# Designing an antibody Fv against a WGR domain-containing protein from Thiotrichaceae

Target (residues unprefixed): MIKIWINKKTRRHYTAHFQEDLLGDLILVQSWGSLDSGVGRIQKRLMQNKREGFLAVEAISRTRKKHKYTLINKEAKSGQ

Starting Fv (heavy chain H:, light chain L:, each numbered sequentially): VH: EVQLVESGGGLIQPGGSLRLSCVVSGFTVSDYHVSWIRQAPGKGLEWVSVISPDGTTRYADSVKGRFTISRDSSQNTLYLQMNSLRAEDTAVYYCARLNYRSSAWGQGTLVTVSS VL: DIQMTQSPSPLSASVGDRVTITCQASQDIGDDLNWYQQKPGKAPKLLIHDASSLQAGVPSRFSGSGSGTDFTFTISSLQPEDIATYYCQQSYSNKYTFGGGTKVEIK

Modelled complex:
Amino acid sequence: MIKIWINKKTRRHYTAHFQEDLLGDLILVQSWGSLDSGVGRIQKRLMQNKREGFLAVEAISRTRKKHKYTLINKEAKSGQ
Amino acid sequence: EVQLVESGGGLIQPGGSLRLSCVVSGFTVSDYHVSWIRQAPGKGLEWVSVISPDGTTRYADSVKGRFTISRDSSQNTLYLQMNSLRAEDTAVYYCARLNYRSSAWGQGTLVTVSS
Amino acid sequence: DIQMTQSPSPLSASVGDRVTITCQASQDIGDDLNWYQQKPGKAPKLLIHDASSLQAGVPSRFSGSGSGTDFTFTISSLQPEDIATYYCQQSYSNKYTFGGGTKVEIK
Repeated sequence: MIKIWINKKTRRHYTAHFQEDLLGDLILVQSWGSLDSGVGRIQKRLMQNKREGFLAVEAISRTRKKHKYTLINKEAKSGQ
Repeated sequence: EVQLVESGGGLIQPGGSLRLSCVVSGFTVSDYHVSWIRQAPGKGLEWVSVISPDGTTRYADSVKGRFTISRDSSQNTLYLQMNSLRAEDTAVYYCARLNYRSSAWGQGTLVTVSS
Repeated sequence: DIQMTQSPSPLSASVGDRVTITCQASQDIGDDLNWYQQKPGKAPKLLIHDASSLQAGVPSRFSGSGSGTDFTFTISSLQPEDIATYYCQQSYSNKYTFGGGTKVEIK
């Protein structure tokens, strides 16, 4: 699963995806920055379980919508 | 290599206090959700408390208000401060890193609360 | 809080027998259920995560199934080294809870 939001007015992007490391940890990887530069930030958060991960992505989605971002990636939920 | 080593258990009278320690290696204690789980003699596993990377703590109702989980990142150590101890707190106390599909446990330290 | 009810407890079986342990959650937890094995004097060991997925190195005679509220753990052919207590544990909430355990003994 990967989700990508953009705000066309401010020309910024926001991404979120999950990564599982070799130890079996579930990691939420978030990145954001300007579409006009190659410089942005990355934050990694260790999730306790799948439900925490799901709730975190839903919270991100609500915040991006509030700040006028548009989801531009319609990736299938299963298998990621 | 991930290791968790508990210490600080012992015999204490009801109403007393005790602080358990769990020294971890192979990971940074503040990067993971780390928990205390206990097991009374001859009984099942009971989750006690967790501290999350962001510092959030949660407790089982049976210990809330009496126990405090904490950590010291400079010593890579998890703690459980146990106050107002009761006979029913008698158990082997494990520290554990339980994160998604990842499970690592110490060997436990025995706390006996008896008059 | 989510309550986990295991049965049977205890369980006696012969070497080679198929062993089945059930676990019931007090609410729908999807497939967020783990199975642990604990041998006397040792810390618990995770065998199965997400109801049915084996941890690396776990023998294929161990299996799990179920979703929602009803879950099953199976040892297809009991071996002497499988003498242990088995626990289900929900990983759905931030307050993990365990079932009461099932002690498996050889007849």

The structures and binding outcomes described here are computed predictions, not measurements.

## Round 1: H:L98→F

Q: Does H:L98→F affect how the Fv binds the target?

A: It seems to: predicted binding weakens. H:L98, in CDR-H3, only grazes Q48, and with phenylalanine the complex cannot be modelled reliably. The ring may be too bulky for this spot. The starting Fv remains the working design.

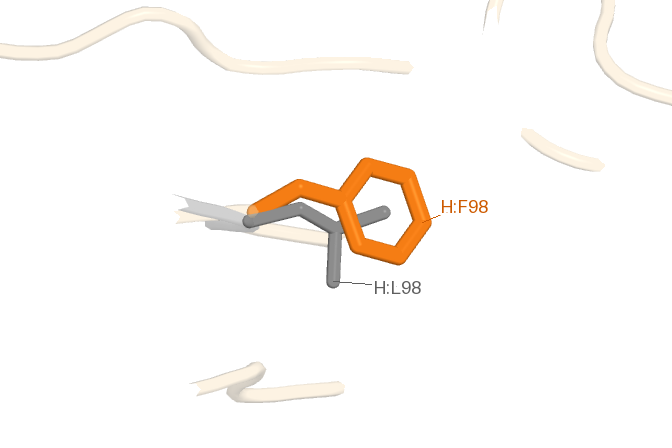
H:L98→F, with no target residue near enough to draw; close-ups show old side chains in gray, new ones in orange and target residues in blue. These views use one predicted model apiece and draw its polar contacts as dashes; the discussion ignores those that don't recur across predictions.

## Round 2: L:N94→D

Q: How does binding shift, if at all, with L:N94→D?

A: It hardly shifts in the prediction. Either residue at this CDR-L3 position hydrogen-bonds to Q48 through its backbone, which probably makes the side-chain swap unimportant. The mutation is not kept.

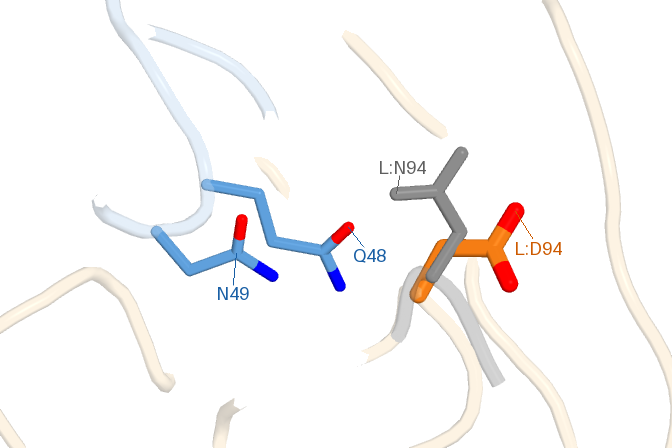
L:N94→D beside target Q48 and N49.

## Round 3: L:D31→N + L:S93→N

Q: Would you expect L:D31→N + L:S93→N to help engage the target?

A: No, the pair is predicted to hinder engagement. L:D31 in CDR-L1 forms a salt bridge with K50, and the L:S93 backbone in CDR-L3 hydrogen-bonds to N49. The mutant has no dependable placement, so the cause is unclear. Both mutations are dropped.

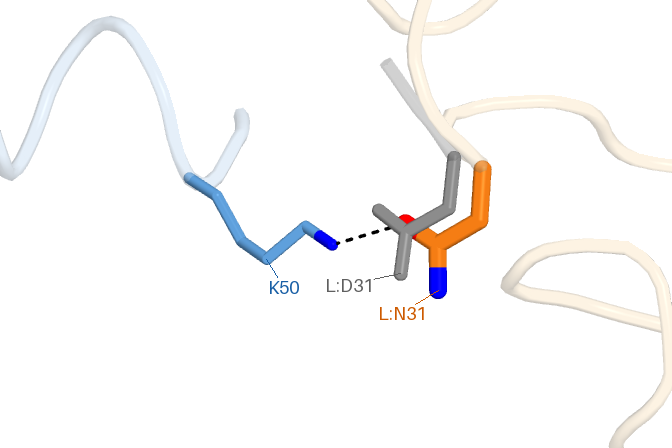
L:D31→N beside target K50.

## Round 4: H:H33→Y + H:R101→L + L:S93→L

Q: Does H:H33→Y + H:R101→L + L:S93→L affect binding?

A: It appears to: modelled binding weakens. H:H33 in CDR-H1 rests on L46 and Q48 and hydrogen-bonds to their backbones, H:R101 in CDR-H3 pairs with E20, and L:S93 bonds to N49. The variant's binding geometry is uncertain, and no single mutation can be blamed. None is kept.

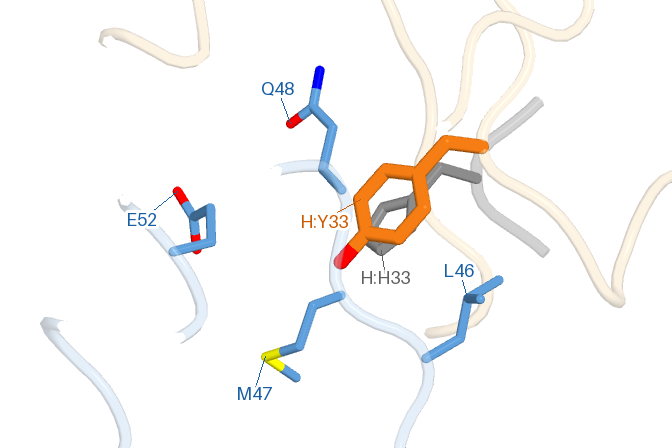
H:H33→Y with target L46, M47, Q48 and E52.

## Round 5: H:S102→L

Q: Can you tell how binding shifts with H:S102→L?

A: It shifts downward in the prediction. H:S102 in CDR-H3 hydrogen-bonds to D25, which a leucine side chain cannot do, and no convincing complex emerges. A greasy group probably suits this acidic neighbour poorly. Serine stays.

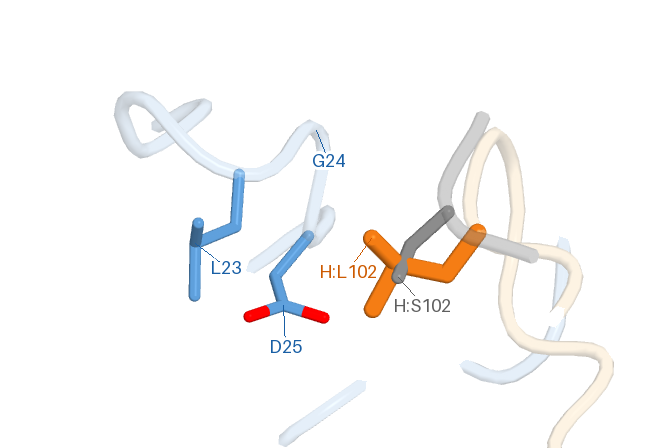
H:S102→L with target L23, G24 and D25.

## Round 6: H:R101→L + L:Y92→H

Q: Should H:R101→L + L:Y92→H help the Fv engage?

A: No, engagement is expected to suffer. Leucine cannot reproduce the salt bridge from H:R101 to E20, and histidine offers less surface than L:Y92, which lies against R51. Without a trustworthy model of the mutant, either could matter. Neither is adopted.

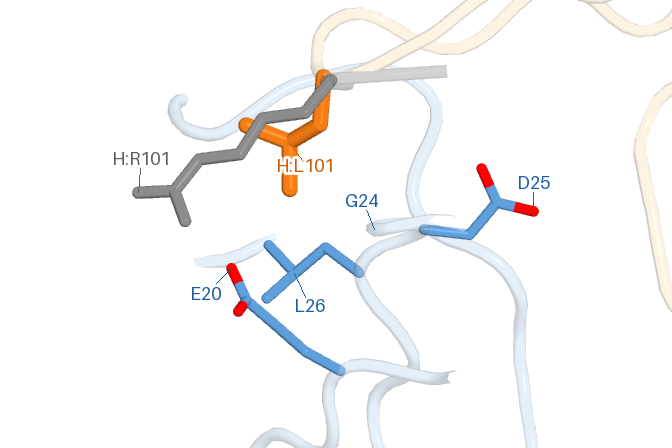
H:R101→L with target E20, G24, D25 and L26.

## Round 7: H:Y32→R + H:H33→F

Q: Does H:Y32→R + H:H33→F affect binding?

A: It seems to: predicted binding improves greatly. H:Y32 leans on L46, whereas arginine forms salt bridges with D21 and D25 and lies against L23. H:F33 gives up histidine's hydrogen bonds but covers L46, M47 and Q48. CDR-H1 thus offers positive charge to an acidic patch and a nonpolar ring to a largely hydrophobic one, a plausible joint explanation.

Elsewhere, H:F27 and H:R97 reach L23 and H:P53 meets L46, while the hydrogen bonds from H:Y100 to Q48, H:S102 to D25 and L:S91 to N49 disappear. This becomes the working design.

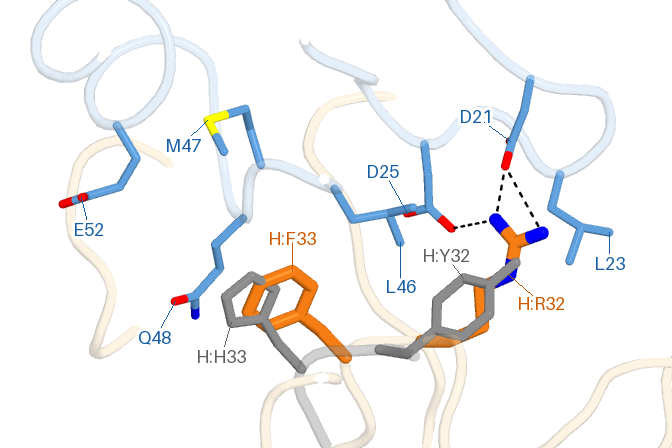
H:Y32→R + H:H33→F with target D21, L23, D25, L46, M47, Q48 and E52.

## Round 8: H:Y100→L + H:S102→N + L:S91→N

Q: Which way, if any, does binding shift with H:Y100→L + H:S102→N + L:S91→N?

A: It shifts upward in the model. In CDR-H3, H:Y100 rests on L26 and K50; leucine instead sits against D25 and N49, its backbone hydrogen-bonding to D25. H:N102 loses the bond serine makes to the L23 backbone, and L:91 only brushes N49 either way. L:Y96 now bonds to the Q48 side chain instead of its backbone. The smaller H:L100 may let the loop settle closer, though no mutation is tested alone. All three join the working design.

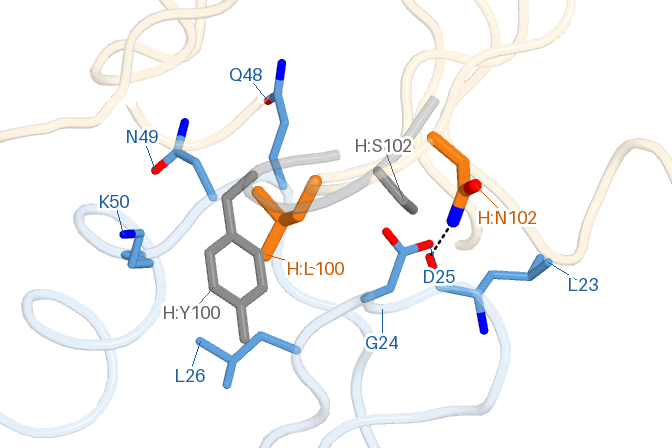
H:Y100→L + H:S102→N with target L23, G24, D25, L26, Q48, N49 and K50.

## Round 9: H:N99→G

Q: Would you expect H:N99→G to help engagement?

A: Yes, the prediction says it should help. H:N99 touches L23 and hydrogen-bonds to D25, while glycine scarcely reaches D25. Its neighbours gain, however: H:N102 bonds to D25 and H:L100 meets K50, although H:R101 also nears that like charge. Glycine may give CDR-H3 room to rearrange. It enters the working design.

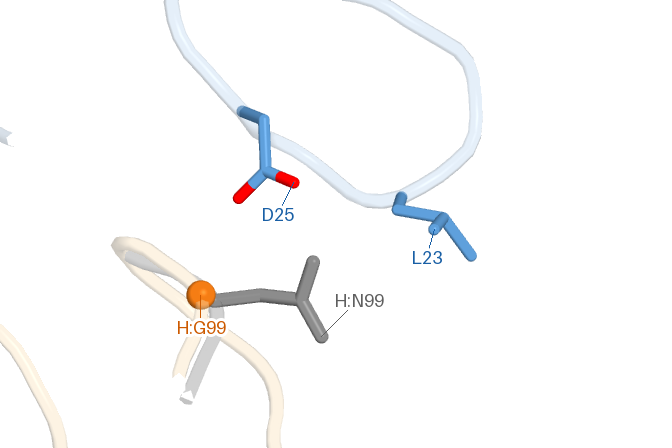
H:N99→G beside target L23 and D25.

## Round 10: H:F33→R + L:N91→T

Q: Does H:F33→R + L:N91→T affect binding?

A: It appears to: predicted binding weakens sharply. H:R33 forms a salt bridge with D25 and still touches L46 and Q48, but trades packing on M47 for a hydrogen bond to its backbone. L:91 stays marginal. H:L100 loses its D25 bond and K50 contact, and H:N102 its bond to L23. Arginine may disturb CDR-H3 by competing for D25, though threonine could contribute. Both are discarded.

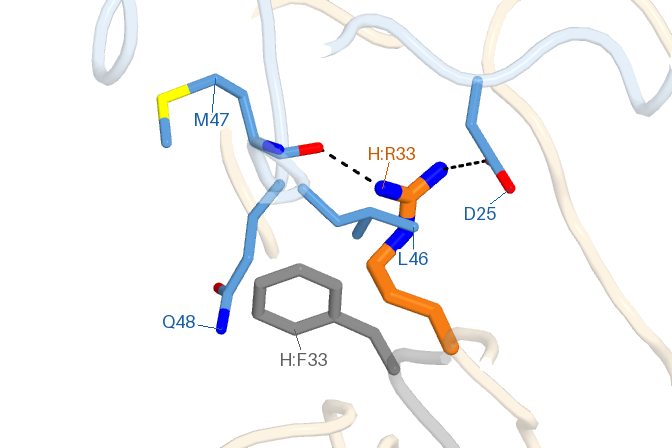
H:F33→R with target D25, L46, M47 and Q48.

## Round 11: H:R101→N

Q: How does binding shift, if at all, with H:R101→N?

A: The prediction barely moves. Arginine pairs with E20 but sits close to the positive K50; asparagine simply rests on G24. Losing an attraction and a repulsion together may cancel out. H:R101 stays.

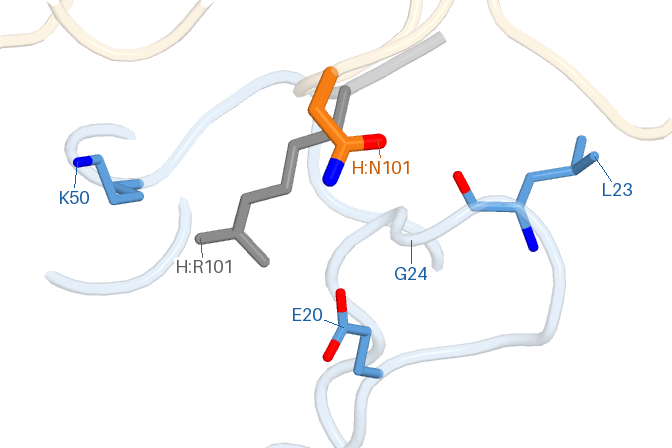
H:R101→N with target E20, L23, G24 and K50.

## Round 12: H:R97→L + L:D50→H + L:N94→V

Q: Should H:R97→L + L:D50→H + L:N94→V help engagement?

A: No, it is predicted to hinder engagement severely. H:97 loses its faint touch on L23. In CDR-L2, L:H50 lies against K50 without aspartate's salt bridge. L:V94 keeps the backbone bond to Q48 and adds packing on Q48 and E52, while H:N102 releases D25. The lost salt bridge is a plausible but unisolated cause. The working design is unchanged.

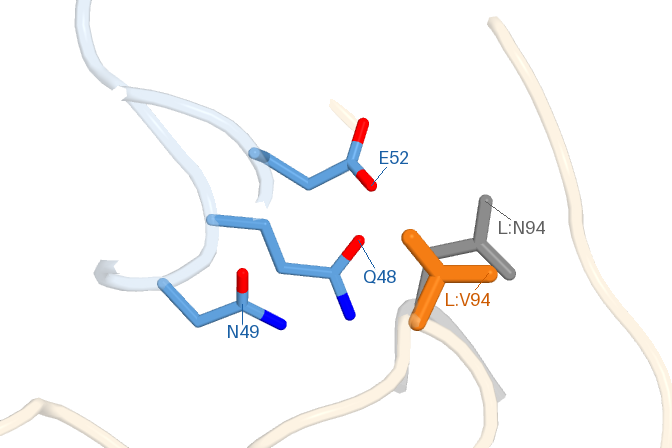
L:N94→V with target Q48, N49 and E52.

## Round 13: L:D32→S

Q: Does L:D32→S affect binding?

A: It doesn't appear to in the model. This CDR-L1 aspartate forms a salt bridge with K50, which serine hardly reaches. L:D31 and L:D50 may supply enough negative charge without it. The mutation is not kept.

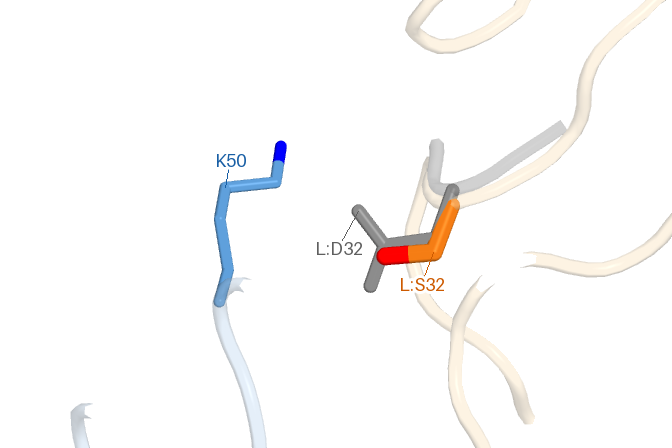
L:D32→S beside target K50.

## Round 14: H:G99→R + L:N91→F + L:N94→L

Q: How does binding shift with H:G99→R + L:N91→F + L:N94→L?

A: It shifts far downward in the prediction. H:G99 skims D25, L:N91 skims Q48 and N49, and the L:N94 backbone bonds to Q48. The mutant cannot be placed with confidence. Large side chains at H:99 and L:91 may crowd the interface, but the causes cannot be separated. All three are dropped.

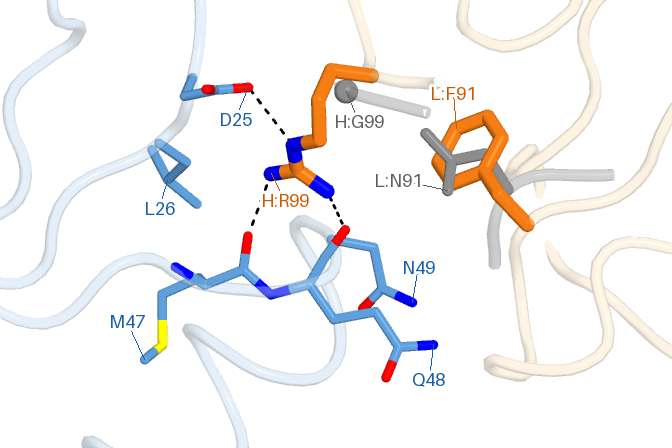
H:G99→R + L:N91→F with target D25, L26, M47, Q48 and N49.

## Round 15: L:D31→S

Q: Would you expect L:D31→S to help engagement?

A: No, modelled engagement seems unaffected. Serine forfeits the salt bridge with K50, while the L:N91 backbone gains a bond to N49 and H:R101 moves away from K50. The remaining aspartates probably suffice, which also suggests that lost charge alone does not explain round 3. L:D31 stays.

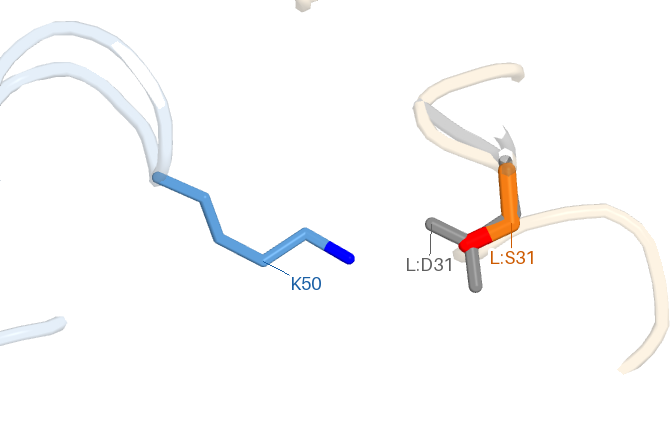
L:D31→S beside target K50.

## What the target wants

The best design comes from round 9 and carries H:Y32→R + H:H33→F + H:N99→G + H:Y100→L + H:S102→N + L:S91→N. It is predicted to bind far better than the starting Fv, with a confidently modelled interface.

Final sequence: VH: EVQLVESGGGLIQPGGSLRLSCVVSGFTVSDRFVSWIRQAPGKGLEWVSVISPDGTTRYADSVKGRFTISRDSSQNTLYLQMNSLRAEDTAVYYCARLGLRNSAWGQGTLVTVSS VL: DIQMTQSPSPLSASVGDRVTITCQASQDIGDDLNWYQQKPGKAPKLLIHDASSLQAGVPSRFSGSGSGTDFTFTISSLQPEDIATYYCQQNYSNKYTFGGGTKVEIK

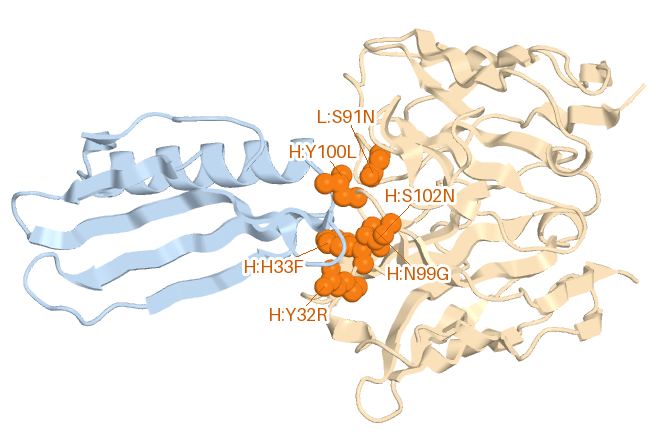
The final complex, with the target pale blue, the binder pale orange and side chains that differ from the start as orange spheres.

The predictions favor arginine at H:32 facing D21 and D25, together with a nonpolar ring at H:33 over L46, M47 and Q48. In CDR-H3 they favor glycine at H:99, leucine at H:100 and a small polar residue at H:102 near D25; H:101 accepts arginine or asparagine.

On the light chain, they favor acidic residues around K50. Either L:D31 or L:D32 can become serine, but L:D50 is safer retained. CDR-L3 holds Q48 and N49 largely through its backbone, with L:Y92 against R51 and L:Y96 against Q48.

The predictions argue against phenylalanine at H:98 and leucine at H:102, both tested in the starting Fv. Less certainly, since these come only in combinations, they disfavor arginine at H:33 or H:99, leucine at H:101, phenylalanine at L:91 and larger side chains at L:93.